# Side-chain changes in a minibinder against a nitrogen regulatory protein

The surface that this binder covers on its target, a nitrogen regulatory protein from Gammaproteobacteria, combines a hydrophobic patch with a polar flank. Leucines and alanines from a helix lie beside isoleucines from neighbouring loops, and arginines and a histidine stand nearby. The 65-residue minibinder lays its third helix across this surface, while its first helix reaches a loop at the edge.

Target sequence: MQLREVLTLDCTKSAVQCSSKKRALEIISEVAAQHTGQNATSLFQCMLSREKVGSTGIGNGIAIPHARMADNESAVAVLLQCEHPIDFDAIDNRPVDLLFALLVPEAQCKEHLQTLASMAERLKDKKVLKQLRSAHTDQELYNIMVVNEQDK

Starting binder sequence: QSDRGIEIELEALLSPILARRGDPGRFAEAARVARVFLRRNGRDLTDLQVEDVVVTHLFIWIAQQ

This is the structural model for those sequences.
Amino acid sequence: MQLREVLTLDCTKSAVQCSSKKRALEIISEVAAQHTGQNATSLFQCMLSREKVGSTGIGNGIAIPHARMADNESAVAVLLQCEHPIDFDAIDNRPVDLLFALLVPEAQCKEHLQTLASMAERLKDKKVLKQLRSAHTDQELYNIMVVNEQDK
Amino acid sequence: QSDRGIEIELEALLSPILARRGDPGRFAEAARVARVFLRRNGRDLTDLQVEDVVVTHLFIWIAQQ
């Protein structure tokens, strides 16, 4: 499954103001809820429960929050670029400014693992990271992630 | 024992297992190792929770390449 199949412009937010991990997960849940029509509190509880098991901060200022949600819904991705890095208990003890969240129905978890891995592979590219961190609009941020930058 | 200290030790245990590209059993082995280690450190997780931890450590390993 391709990233462009689960990430939409309305779930892509640049220059987000938040100061804590909890607030970041709340924002992710609110954005996902608005897009899907699901209950924001339920999504937040799923995200928080997953994060309590162990941080999804994978290093280099990046977190990949992910959670299983009730079946009968479609997977949704949320991309946040934070204006200021926040403490996320990441493995390298660095604060996080890029969050790539994926909320998946439990029945679809295996197929979306490939989507998460593709995101992690793309985020190794220092040029991509610099572009994401320099983006000033939701549209710019979205285009960097889902538009093939080599297809001019 | 700090939570971050537990995660660092877990990363060291799982990274060599997860680095075995082409080994179809690596995720099951990583889950078994993670379960034993986390239980010994006071974290009694469900099978699904252990799988989620292994997935996070796969992404950590990818990000370090």

All structures and effects on binding described here are computed rather than measured. Each step is compared with the parent sequence, meaning the best design up to that point.

## Step 1: E51A/D52N

Neutralizing two acids in the binder's third helix with E51A/D52N is predicted to weaken binding greatly. In the parent sequence, both form salt bridges with target R68, and D52 also lies against target R50 and shares a backbone hydrogen bond with it. The variant cannot be placed reliably on the target. Lost charge pairing is a plausible cause, although the two changes cannot be judged separately. Neither is kept.

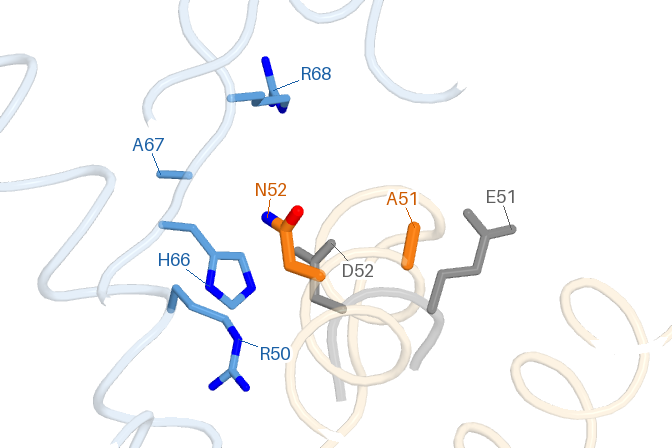
E51A/D52N beside target R50, H66 and R68, with old side chains in gray, new ones in orange and target residues in blue. The close-ups each come from a single predicted structure, whose polar contacts are dashed; the text counts only contacts that most of the models share.

## Step 2: R4K/L48R

R4K in the first helix, together with L48R in the third, is predicted to strengthen binding. Binder R4 hydrogen-bonds to the backbone of target I91. Lysine engages the same target loop differently, with a salt bridge to D89 and hydrogen bonds to N93 and the A90 backbone.

At binder position 48, arginine keeps leucine's contacts with target R68 and E106 and adds a salt bridge to E106. This pairing may offset the cost of bringing a positive charge near R68, though either change could account for the gain. R4K/L48R becomes the parent sequence.

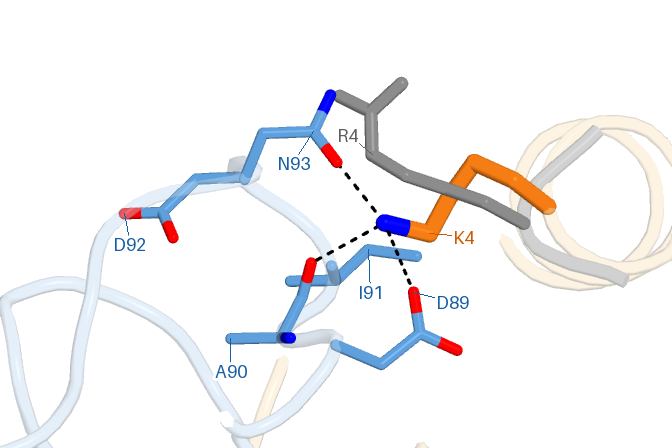
R4K and the target loop from D89 to N93.

## Step 3: Q49F/I62Y

Predicted binding is much weaker with Q49F/I62Y, which puts an aromatic ring toward each end of the third helix. Binder F49 extends glutamine's contact with target V53 to target S49 and R50. Binder I62 rests on target A117, A120 and E121, whereas tyrosine reaches only A120. Binder D52 also loses its backbone hydrogen bond with target R50, so the rings may disturb how the helix sits. The pair is dropped.

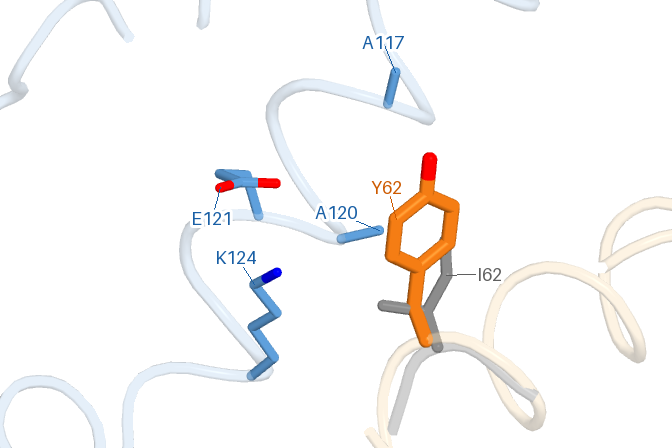
I62Y facing target A117, A120, E121 and K124.

## Step 4: D52Y

On its own, D52Y is predicted to weaken binding sharply. The binder's aspartate lies against target R50 and H66 and pairs with target R68, but with tyrosine no dependable bound arrangement emerges. A small anion probably suits this basic site better than a bulky neutral ring, although charge and size change together here. D52 stays.

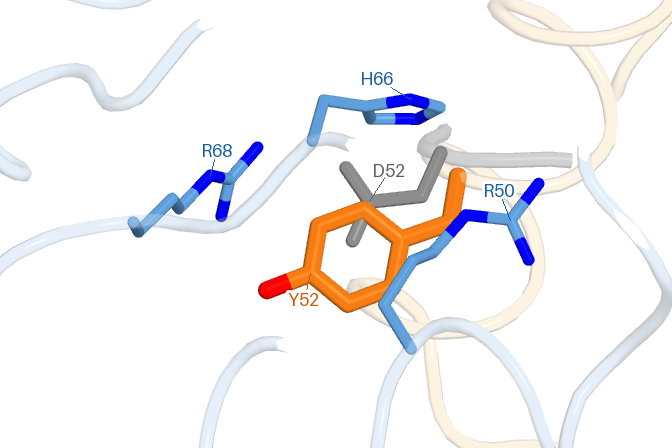
D52Y among target R50, H66 and R68.

## Step 5: V55F/I62R

The third-helix pair V55F/I62R is predicted to weaken binding. Binder F55 keeps valine's contacts with target H66 and L113 and adds L116. Binder R62 forms a salt bridge with target E121 and a hydrogen bond to the backbone of target A117, but gives up isoleucine's packing against A120. Elsewhere, the salt bridge from binder K4 to target D89 disappears. The new interactions apparently fail to repay these losses, and the parent sequence stands.

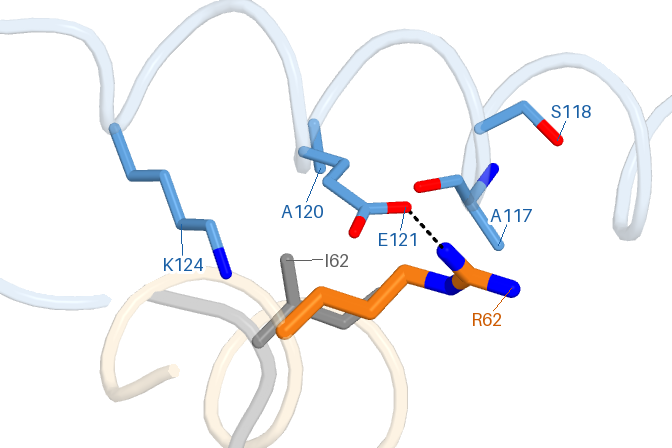
I62R along the target helix bearing A117, A120 and E121.

## Step 6: F59L

F59L, in the third helix, is predicted to strengthen binding greatly. Phenylalanine occupies the hydrophobic patch formed by target I58, I64, L116, A117 and A120. Leucine touches all of these except A117, and binder A63 now reaches target I58, while binder D52 and V55 lose interactions with target H66.

The smaller side chain may let this end of the helix settle more closely, which would make fit more important than bulk. F59L joins R4K/L48R in the parent sequence.

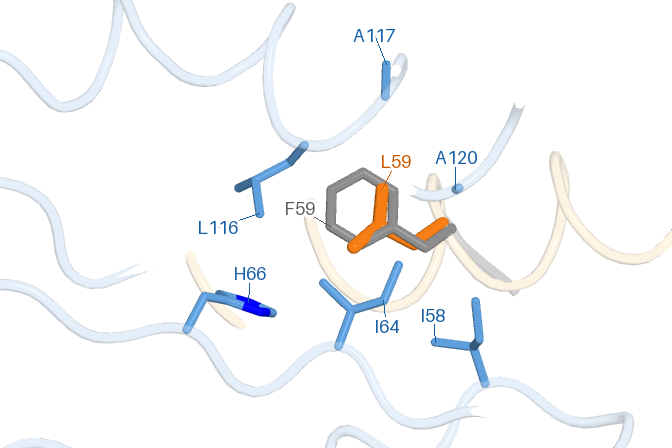
F59L surrounded by target I58, I64, L116, A117 and A120.

## Step 7: D52Y/I60M

A large loss of predicted binding follows D52Y/I60M. This time the tyrosine has a modelled position, against target R50, H66 and R68, where a hydrogen bond to the R68 backbone replaces aspartate's salt bridge. Binder M60 touches target I58 and I91 as isoleucine does, but binder L59 loses contact with I58. The result is consistent with a need for negative charge at binder position 52 and leaves the effect of methionine unresolved. Both changes are discarded.

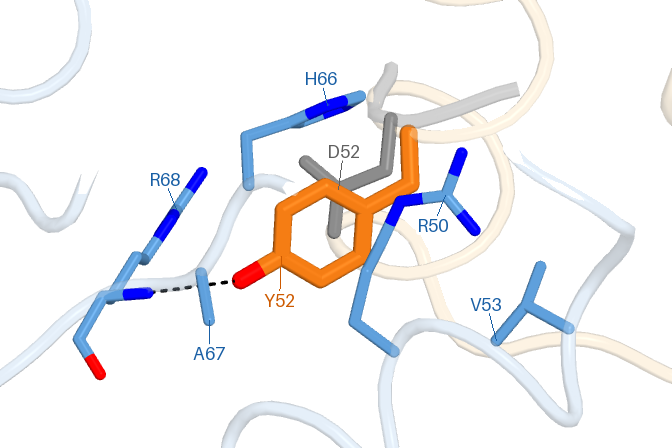
D52Y with target R50, V53, H66 and R68.

## Step 8: R48Y/E51Y

Placing tyrosines early in the third helix, R48Y/E51Y, is predicted to weaken binding severely. The salt bridges from binder R48 to target E106 and from binder E51 to target R68 both vanish. Y48 instead lies against target A67, R68, E106 and C109, and Y51 against target C109 and L113. The binder shifts, and its K4 loses hydrogen bonds to the target backbone. Aromatic packing seems a poor substitute for charge pairs that may hold the helix in register, and the parent sequence is retained.

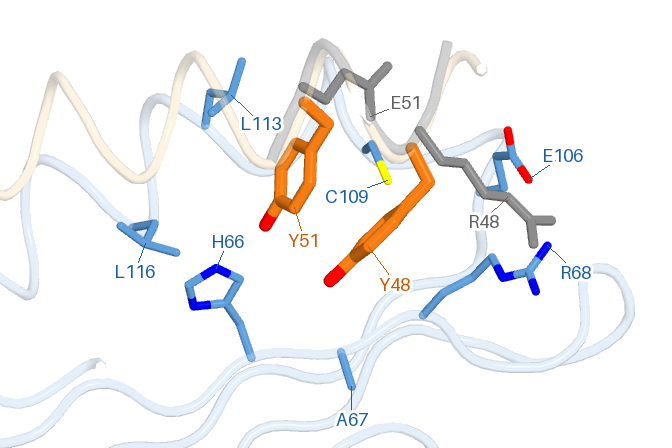
R48Y/E51Y near target R68, E106, C109 and L113, with the old binder laid onto the new pose.

## Step 9: R48D/L59P

R48D/L59P is expected to weaken binding drastically. In the parent sequence, R48 pairs with target E106 and L59 sits in the hydrophobic patch. The variant yields no trustworthy complex, so any explanation rests on general chemistry. Aspartate could repel E106, and proline, which lacks a backbone amide hydrogen, could break the third helix. Neither change is carried forward.

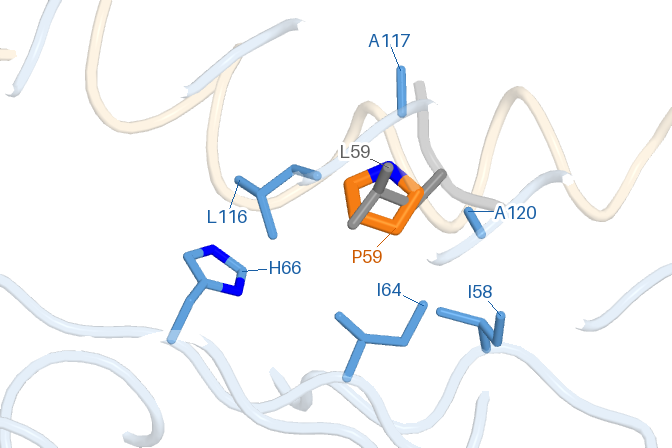
L59P opposite target I58, I64, L116 and A120.

## Step 10: I8R/L59I

Combining I8R in the first helix with L59I in the third leaves predicted binding far weaker. Binder I8 only grazes target I91, whereas arginine packs against it and hydrogen-bonds to its backbone. Isoleucine at binder position 59 loses leucine's contact with target A120, and binder A63 parts from target I58. Branching next to the backbone may fit the patch less well, although I8R could share the responsibility. The parent sequence is unchanged.

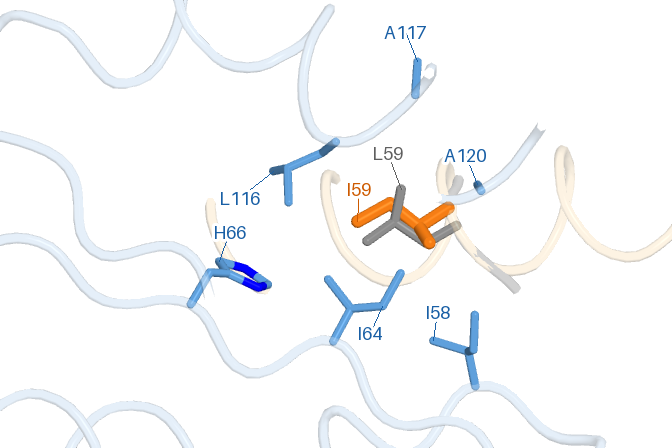
L59I beside target I58, I64, L116 and A120.

## Step 11: Q49M/L59Q

Q49M/L59Q is predicted to weaken binding by a wide margin. Binder M49 keeps the contact with target V53 and adds R50. Binder Q59 touches the same target residues as leucine and hydrogen-bonds to the backbone of target L116, while binder A63 again loses target I58. Burying a polar amide among hydrophobic side chains probably costs more than that hydrogen bond returns, though this step does not isolate the effect. The pair is set aside.

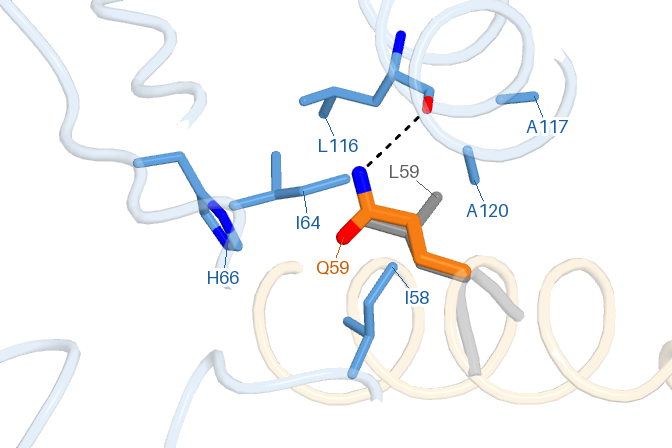
L59Q amid target I58, I64, L116 and A120.

## Step 12: I8V

Predicted binding is essentially unchanged by I8V. Both isoleucine and valine at this first-helix position only brush target I91, so the shorter side chain seems to have little to lose. The parent sequence keeps I8.

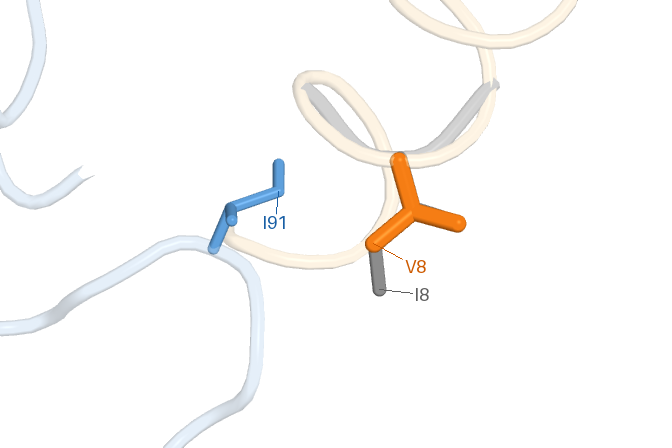
I8V next to target I91.

## Step 13: I62K/A63W

At the end of the third helix, I62K/A63W is predicted to weaken binding substantially. Binder A63 touches only target I58, while tryptophan also reaches target N60, I62, L123 and K124. However, binder K62 retains only target A117 from isoleucine's contacts, binder L59 loses target I58 and A120, and binder F27 loses target L113. The large ring may prop the helix away from the patch, the lysine may pack poorly, or both. Neither is adopted.

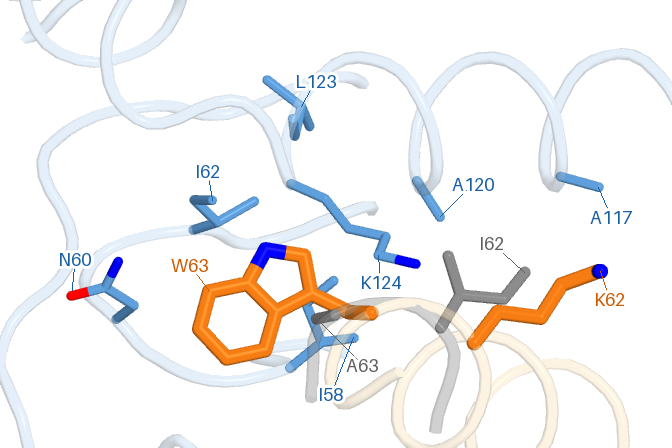
I62K/A63W with target I58, N60, I62, A117, L123 and K124.

## Step 14: K4D/I60H

With K4D/I60H, the binder is predicted to bind much more weakly. Its K4 forms a salt bridge with target D89 and hydrogen bonds to the backbone of D89 and A90, whereas aspartate scarcely reaches target N93. Binder H60 keeps isoleucine's contacts with target I58 and I91 and adds a hydrogen bond to the I58 backbone, but binder A63 loses I58. An acid beside an acidic loop and a polar ring between isoleucines are both plausible penalties. The parent sequence stands.

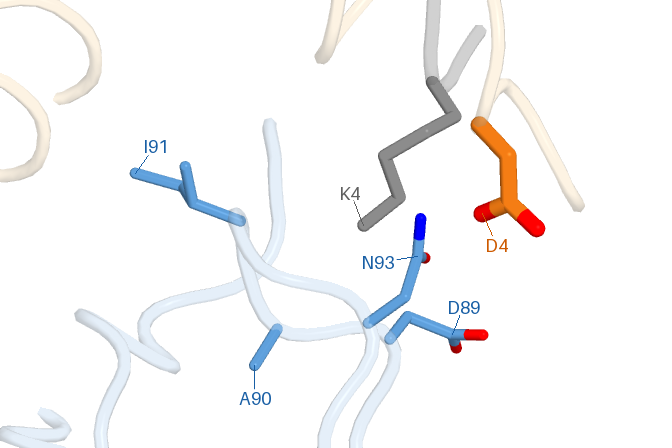
K4D near target D89, A90, I91 and N93.

## Step 15: E7R

E7R, in the first helix, makes no appreciable difference to predicted binding. Glutamate lies at the fringe of target G54, S55 and I91. Arginine forms a salt bridge with target D89 and a hydrogen bond to its backbone, while binder K4 loses its own hydrogen bond there. The two basic side chains may simply be sharing a partner, and E7 is retained.

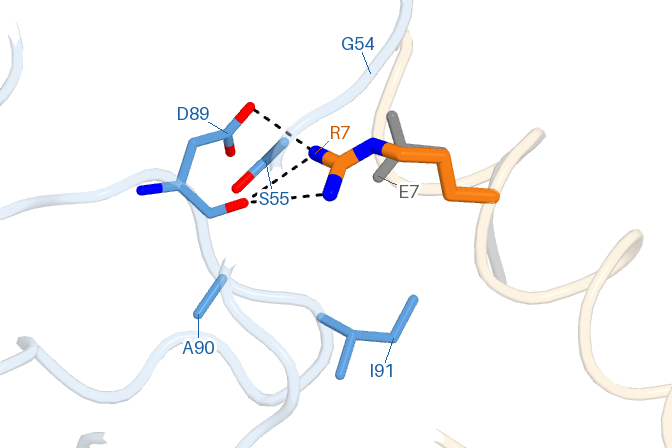
E7R with target G54, S55, D89 and I91.

## Step 16: K4R/A63L

K4R/A63L is predicted to strengthen binding. Binder position 4 returns to arginine, exchanging interactions with target D89 and A90 for a hydrogen bond to the backbone of target I91 and packing against I91 and N93. Binder L63 extends alanine's contact with target I58 to target G59, N60, I62, L123 and K124.

Leucine covers much the same area as tryptophan in step 13, but here binder L59 keeps its contacts. Added packing is a reasonable explanation, although the contribution of K4R cannot be separated from it. Both changes are kept.

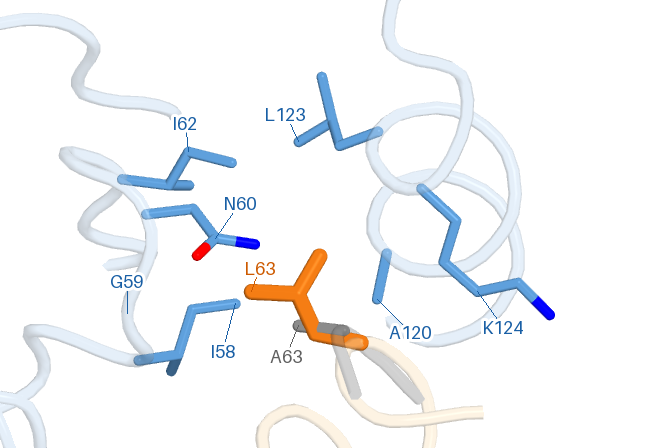
A63L among target I58, G59, N60, I62, L123 and K124.

## The resulting design: L48R/F59L/A63L

The variant from step 16 ranks highest in the series and is predicted to bind far more strongly than the starting design. With position 4 back at arginine, it differs from the start by L48R/F59L/A63L.

Final binder sequence: QSDRGIEIELEALLSPILARRGDPGRFAEAARVARVFLRRNGRDLTDRQVEDVVVTHLLIWILQQ

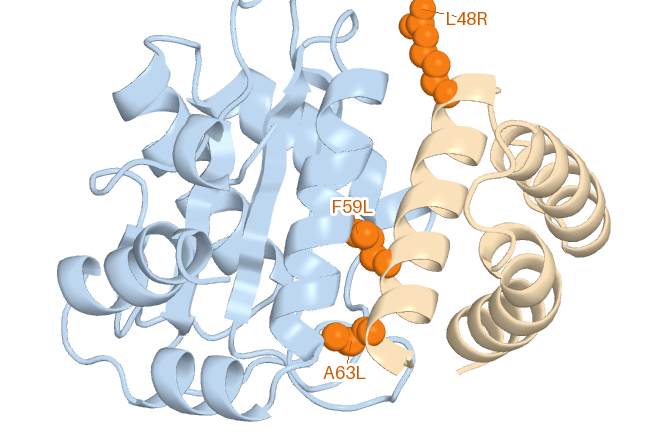
The whole final complex, with the target in pale blue, the binder in pale orange and the side chains of L48R/F59L/A63L as orange spheres.

## What this target wants from a binder

The predictions favor a helix that is charged at one end and aliphatic at the other. At the charged end, binder E51 and D52 pair with target R68, binder R48 pairs with target E106, and binder T56 hydrogen-bonds to target R50 and H66. The case for a small acid is clearest at position 52, and every variant that removes one of these salt bridges has much weaker predicted binding.

At the aliphatic end, the predictions favor medium-sized side chains. Leucine at binder position 59, facing target I58, I64, L116 and A120, has the most direct support. Binder V55, I60, I62 and L63 complete the packing, although the evidence for them comes from paired changes. Variants that bring aromatic rings, polar or charged groups, or proline into this region fare worse, even when they add contacts.

The first helix appears more tolerant, with I8V and E7R making little difference. Arginine and lysine at binder position 4 both occur in favored designs, while aspartate occurs only in a disfavored one. Overall, the predictions favor keeping that position basic, preserving the salt bridges of the third helix, and filling the hydrophobic patch without crowding it.